User: The target is the MazG putative catalytic core domain of a bacterial NTP pyrophosphohydrolase.

Target sequence: MDLTAFAIQIFEDNKKKGFWDEKRNVGEMLMLVVSELGEAIEARRKGRMCKEQKSMELFALNVKDTFEDEIADAIIRLLDMCGGLEIDIHWHVFAKLEYNKTRERLHGKKY

Starting nanobody, numbered sequentially along the chain: EVQLVESGGGVVQPGGSLRLSCVASRIDFSKKWMAWYRQTPGNQRDWLATITTTGNQFYADSVKGRFTVSRDNAKNTVYLQMNSLRPEDTALYYCRDFRSDYWGQGTLVTVSS

Model: All structures and outcomes here are computed predictions, and none is a laboratory measurement.

User: What does R to Y at position 96, in the nanobody's CDR3, do?

Model: R96 sits near another positive charge, target K15. With tyrosine, the design is predicted to bind far worse, and no reliable complex emerges. Removing a possible repulsion is apparently not enough, though the contacts don't explain the loss. R96 stays.

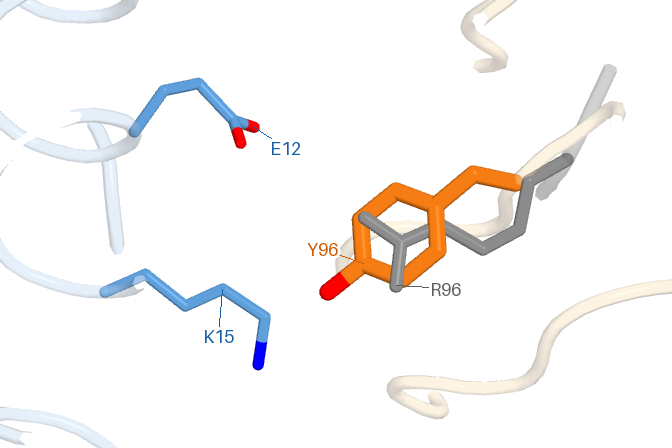
R to Y at position 96 near target E12 and K15, with the old side chain gray, the new one orange and target residues blue. Only one of the repeated predictions is pictured each time, with dashes for its possible hydrogen bonds; the text follows the consensus of the predictions, so the two can differ.

User: What about W to F at position 33, in CDR1?

Model: W33 rests against target E86. Predicted affinity falls sharply, and the nanobody's placement becomes uncertain. The smaller ring may cover too little surface, so W33 is retained.

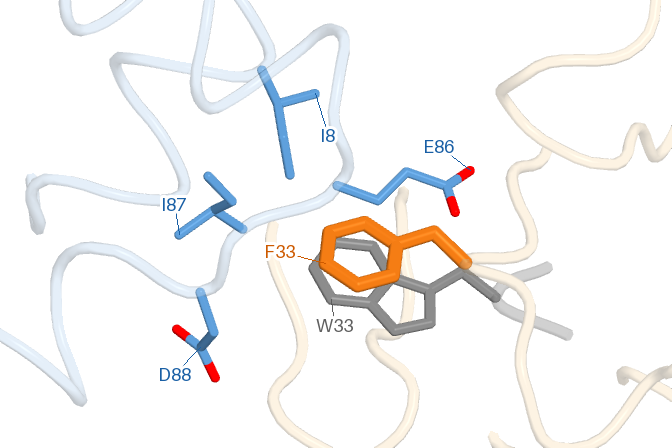
W to F at position 33, with target I8, E86, I87 and D88.

User: And T to I at position 52, in CDR2?

Model: T52 has no consistent contact with the target. This design is predicted to bind better and becomes the best design so far. I52 lies against target D88, and binder W33 gains target I8 and I87, while binder Q44 loses its packing against target K16 and binder F58 leaves target D2. Isoleucine may help settle the tryptophan against nonpolar surface.

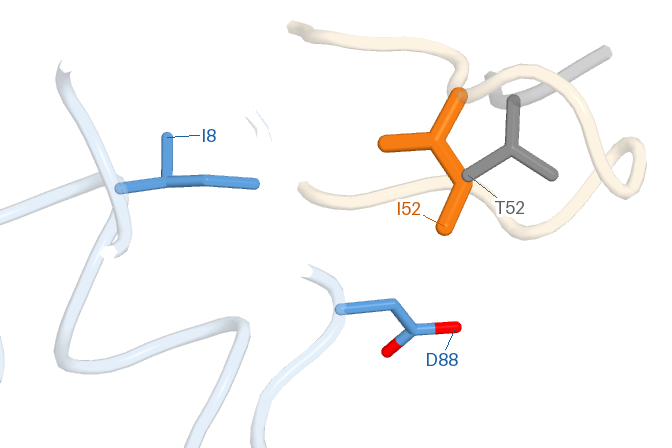
T to I at position 52, with target I8 and D88.

User: How does I to F at position 52 compare?

Model: I52 touches target D88. The phenylalanine design is predicted to bind much worse, with no dependable binding arrangement. Its large, rigid ring may not fit there. Isoleucine stays.

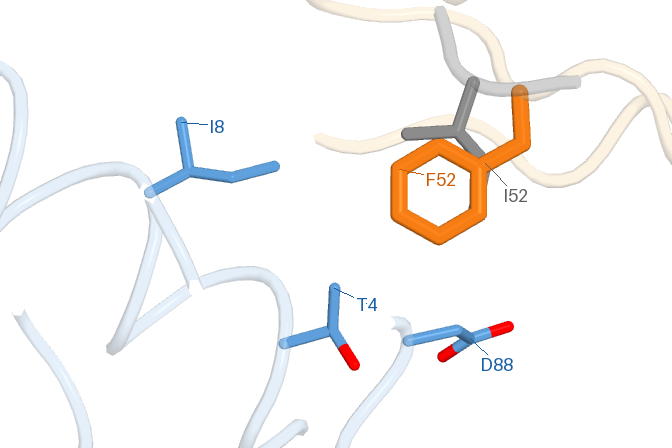
I to F at position 52, with target T4, I8 and D88.

User: What happens with F to W at position 58, also in CDR2?

Model: F58 lies across T4, A5 and I8 on a target helix. Predicted affinity drops steeply, and the complex cannot be placed with confidence. The larger ring may be harder to accommodate in this design, so the mutation is dropped.

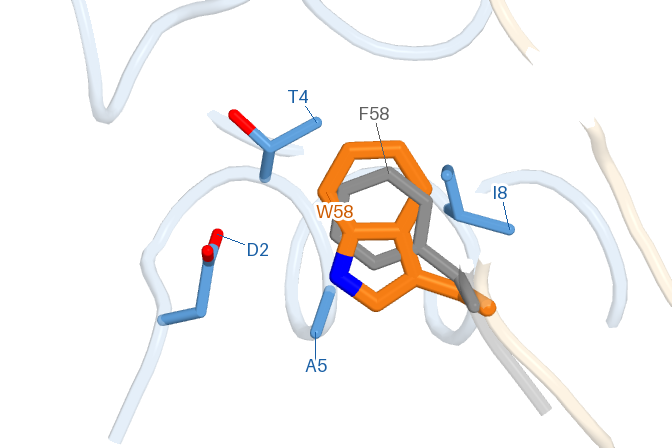
F to W at position 58, with target D2, T4, A5 and I8.

User: And F to P at position 98, in CDR3?

Model: F98 contacts target I8, F11 and E12. Predicted affinity rises, making this the best design so far. The backbone at P98 hydrogen-bonds to target K15, and binder Q44 packs against target K16 again. Proline restricts the backbone, which may favor a loop shape worth more than the aromatic contacts.

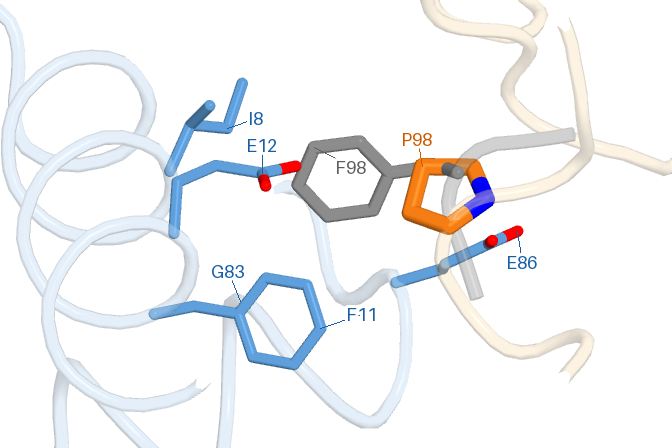
F to P at position 98, with target I8, F11, E12, G83 and E86.

User: What does I to R at position 52 do?

Model: I52 still sits against target D88. With arginine, the nanobody is predicted to bind worse. R52 forms a salt bridge with D88, and binder D101 forms one with target K15, but binder W33 loses target I8, I87 and a backbone hydrogen bond to E86. The new charge pairs seem not to repay the altered fit, and I52 remains.

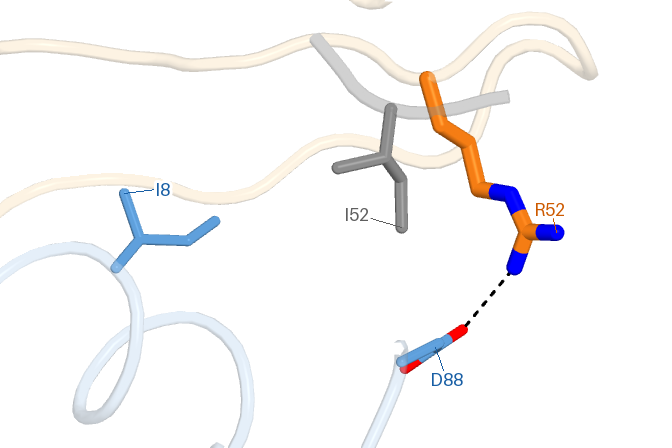
I to R at position 52, with target I8 and D88.

User: What about R to D at position 96?

Model: R96 still faces the like charge of target K15. Predicted affinity is about the same. D96 forms a salt bridge with K15, but the cost of taking charged groups out of water may offset the attraction. The mutation is not kept.

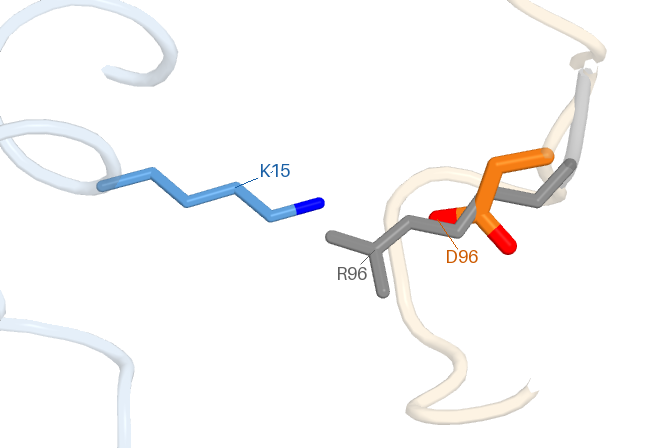
R to D at position 96, with target K15.

User: And I to H at position 52?

Model: This replaces the isoleucine touching target D88. Predicted binding barely changes, and I52 stays. H52 has no stable target contact, and binder W33 loses the same contacts as with arginine, so that loss alone cannot explain arginine's result. New contacts may compensate: binder W33 with target T4, binder F58 with target D2, and a salt bridge from binder D101 to target K15.

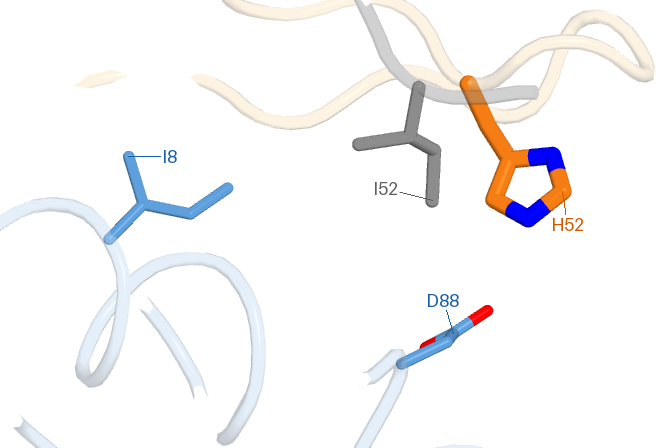
I to H at position 52, with target I8 and D88.

User: How does R to E at position 96 fare?

Model: Again the arginine near target K15 is replaced, and predicted affinity holds roughly level. E96 makes a salt bridge with K15, as aspartate does, suggesting that this pairing adds little at either side-chain length. R96 is retained.

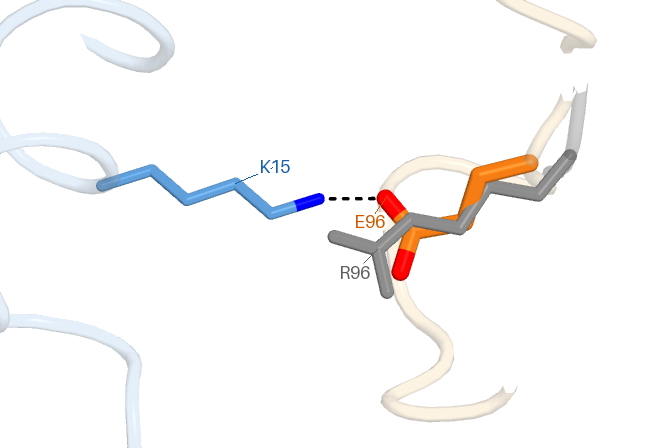
R to E at position 96, with target K15.

User: What if T to S at position 54, F to Y at position 58 and D to Y at position 97 come together?

Model: Binder T54 grazes target D88, F58 covers target T4, A5 and I8, and D97 sits near the like charge of target E86. The combination is predicted to bind better, and all three mutations enter the best design so far. S54 and Y58 keep the earlier contacts, while Y97 has no steady partner. Binder P98 gains target E86, and binder R99 moves from E86 to target W20 and G84. Relief of repulsion may let CDR3 settle differently, but no single mutation can be credited.

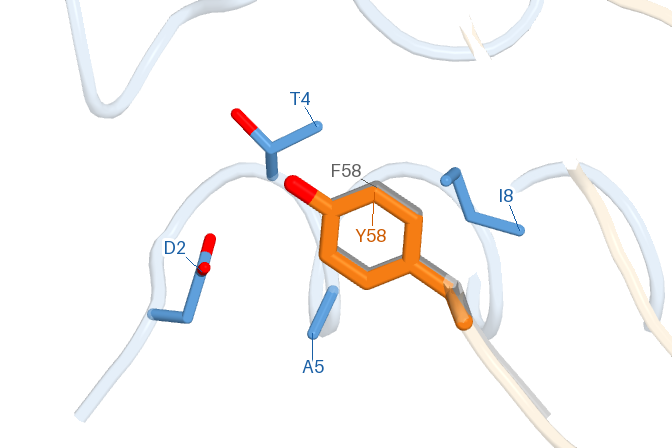
F to Y at position 58, with target D2, T4, A5 and I8.

User: What about T to V at position 50, in CDR2?

Model: T50 touches target I8. Predicted affinity falls, so threonine stays. V50 still touches I8, and binder Y58 gains a hydrogen bond to target D2, but binder W47 loses target Q9. The two side chains are similar in shape, so the hydroxyl may help maintain the local geometry.

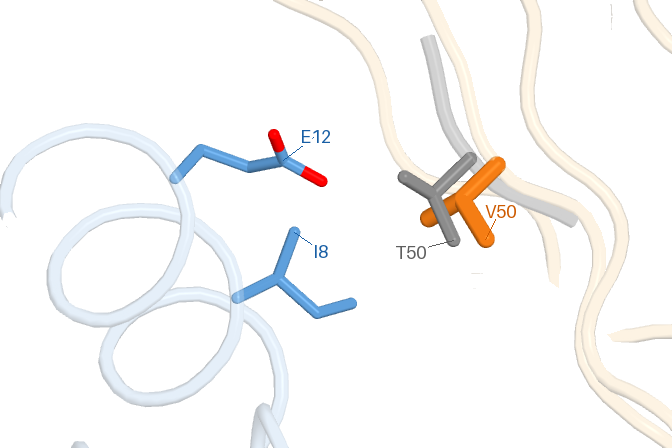
T to V at position 50, with target I8 and E12.

User: And Y to L at position 58?

Model: Y58 spans target T4, A5 and I8. The leucine design is predicted to bind far worse and is set aside. L58 reaches the same three residues, so the contacts don't explain the drop. A flat, six-membered ring may match this helix face more closely.

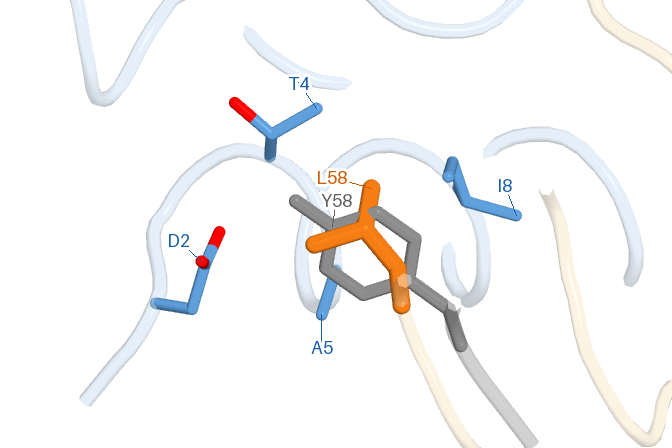
Y to L at position 58, with target D2, T4, A5 and I8.

User: What happens with T to E at position 50, S to N at position 54 and R to V at position 99 together?

Model: Binder T50 touches target I8, S54 brushes target D88, and R99 lies against target W20 and G84. Predicted affinity falls a long way, with no trustworthy complex. A charge beside nonpolar I8 or a shorter reach at position 99 could be costly, but the effects cannot be separated. None is kept.

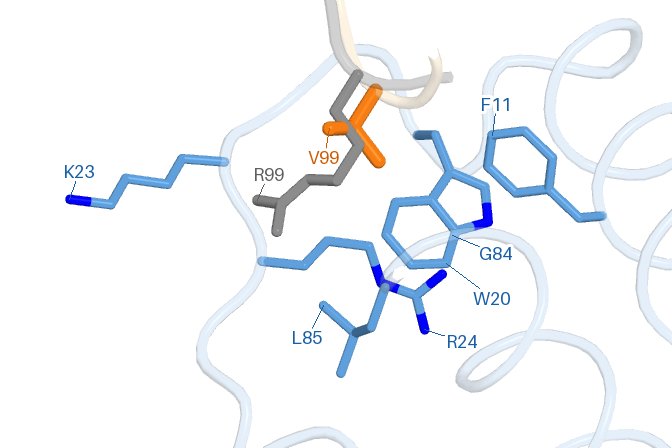
R to V at position 99, laid onto the earlier design's pose, with target F11, W20, K23, R24, G84 and L85.

User: What does W to M at position 33 do?

Model: W33 now contacts target T4, I8, E86, I87 and D88, with a backbone hydrogen bond to E86. With methionine, the design is predicted to bind much worse. M33 keeps only the packing and hydrogen bond with E86. Like phenylalanine, it probably cannot cover the surface that tryptophan spans, so W33 stays.

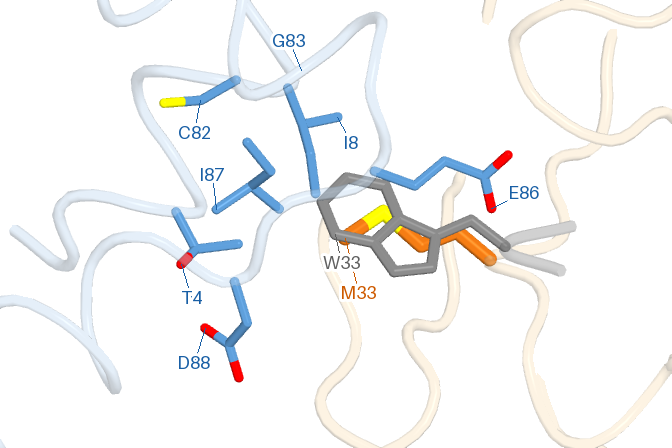
W to M at position 33, with target T4, I8, C82, G83, E86, I87 and D88.

User: And I to V at position 52?

Model: I52 rests on target D88. Predicted affinity declines. V52 no longer reaches D88 and only skims target I8, suggesting that it is slightly too short. Isoleucine is kept.

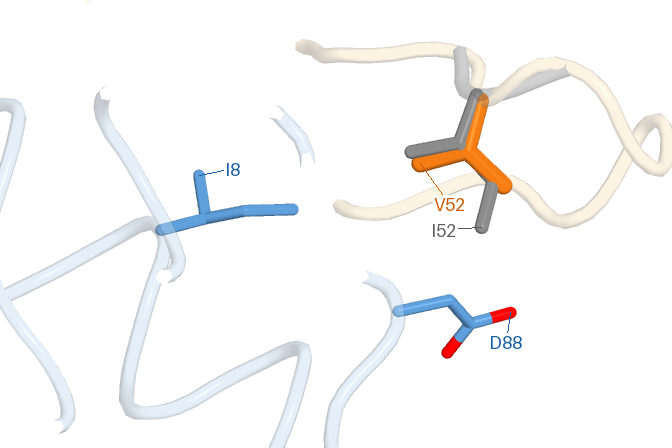
I to V at position 52, with target I8 and D88.

User: What about Y to W at position 58, R to H at position 96 and R to Y at position 99 together?

Model: Binder Y58 covers target T4, A5 and I8, R96 is near target K15, and R99 touches target W20 and G84. This design is predicted to bind worse and is not adopted. On the target, W58 adds D2, H96 hydrogen-bonds to K15, and Y99 contacts W20, K23 and R24, with a hydrogen bond to the R24 backbone. Binder K32 gains a salt bridge with target E86, while binder W47 loses target Q9. The added contacts don't explain the decline. W58 is a suspect, given its earlier result, but is not isolated here.

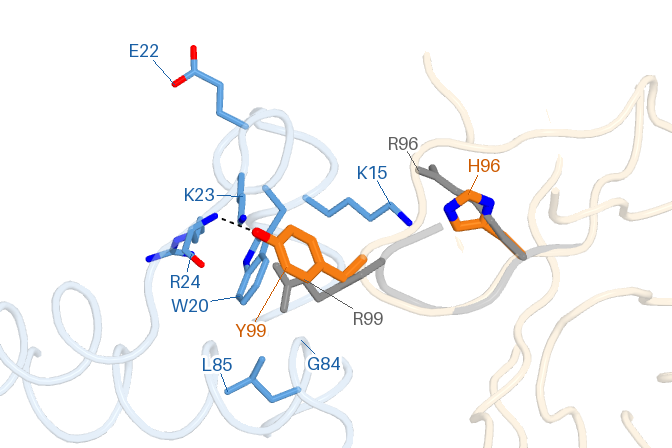
R to Y at position 99 and R to H at position 96, with target K15, W20, K23, R24 and G84.

User: Which design is best overall?

Model: It carries I52, S54, Y58, Y97 and P98. It is predicted to bind far better than the starting nanobody, with moderate confidence in the modelled interface.

Final sequence: EVQLVESGGGVVQPGGSLRLSCVASRIDFSKKWMAWYRQTPGNQRDWLATIITSGNQYYADSVKGRFTVSRDNAKNTVYLQMNSLRPEDTALYYCRYPRSDYWGQGTLVTVSS

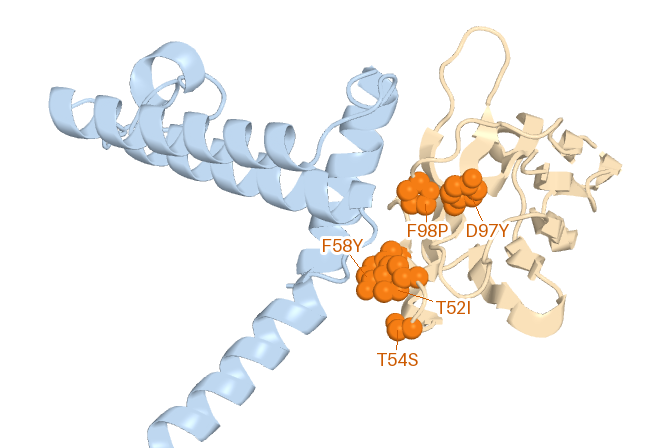
The final complex, with the target pale blue, the binder pale orange and side chains that differ from the start as orange spheres.

User: What does this target want from a binder?

Model: The predictions favor close packing around target I8, supplied by binder W33, W47, T50 and Y58. Position 33 needs tryptophan's breadth to reach the target's E86 to D88 loop as well. Position 58 suits tyrosine or phenylalanine, and position 50 prefers threonine to valine. At position 52, isoleucine fits against target D88, though histidine does about as well.

In CDR3, the predictions favor proline at position 98, beside target F11 and E86, with R99 reaching target W20 and G84. In the framework, Y37 hydrogen-bonds to target E12, while Q44 and D46 engage target K16, although these positions are untested.

The predictions argue against smaller side chains at position 33, leucine or tryptophan at 58, phenylalanine, arginine or valine at 52, and tyrosine at 96. New salt bridges to target K15 or D88 bring no predicted gain, so fit appears to matter more than added charge pairs.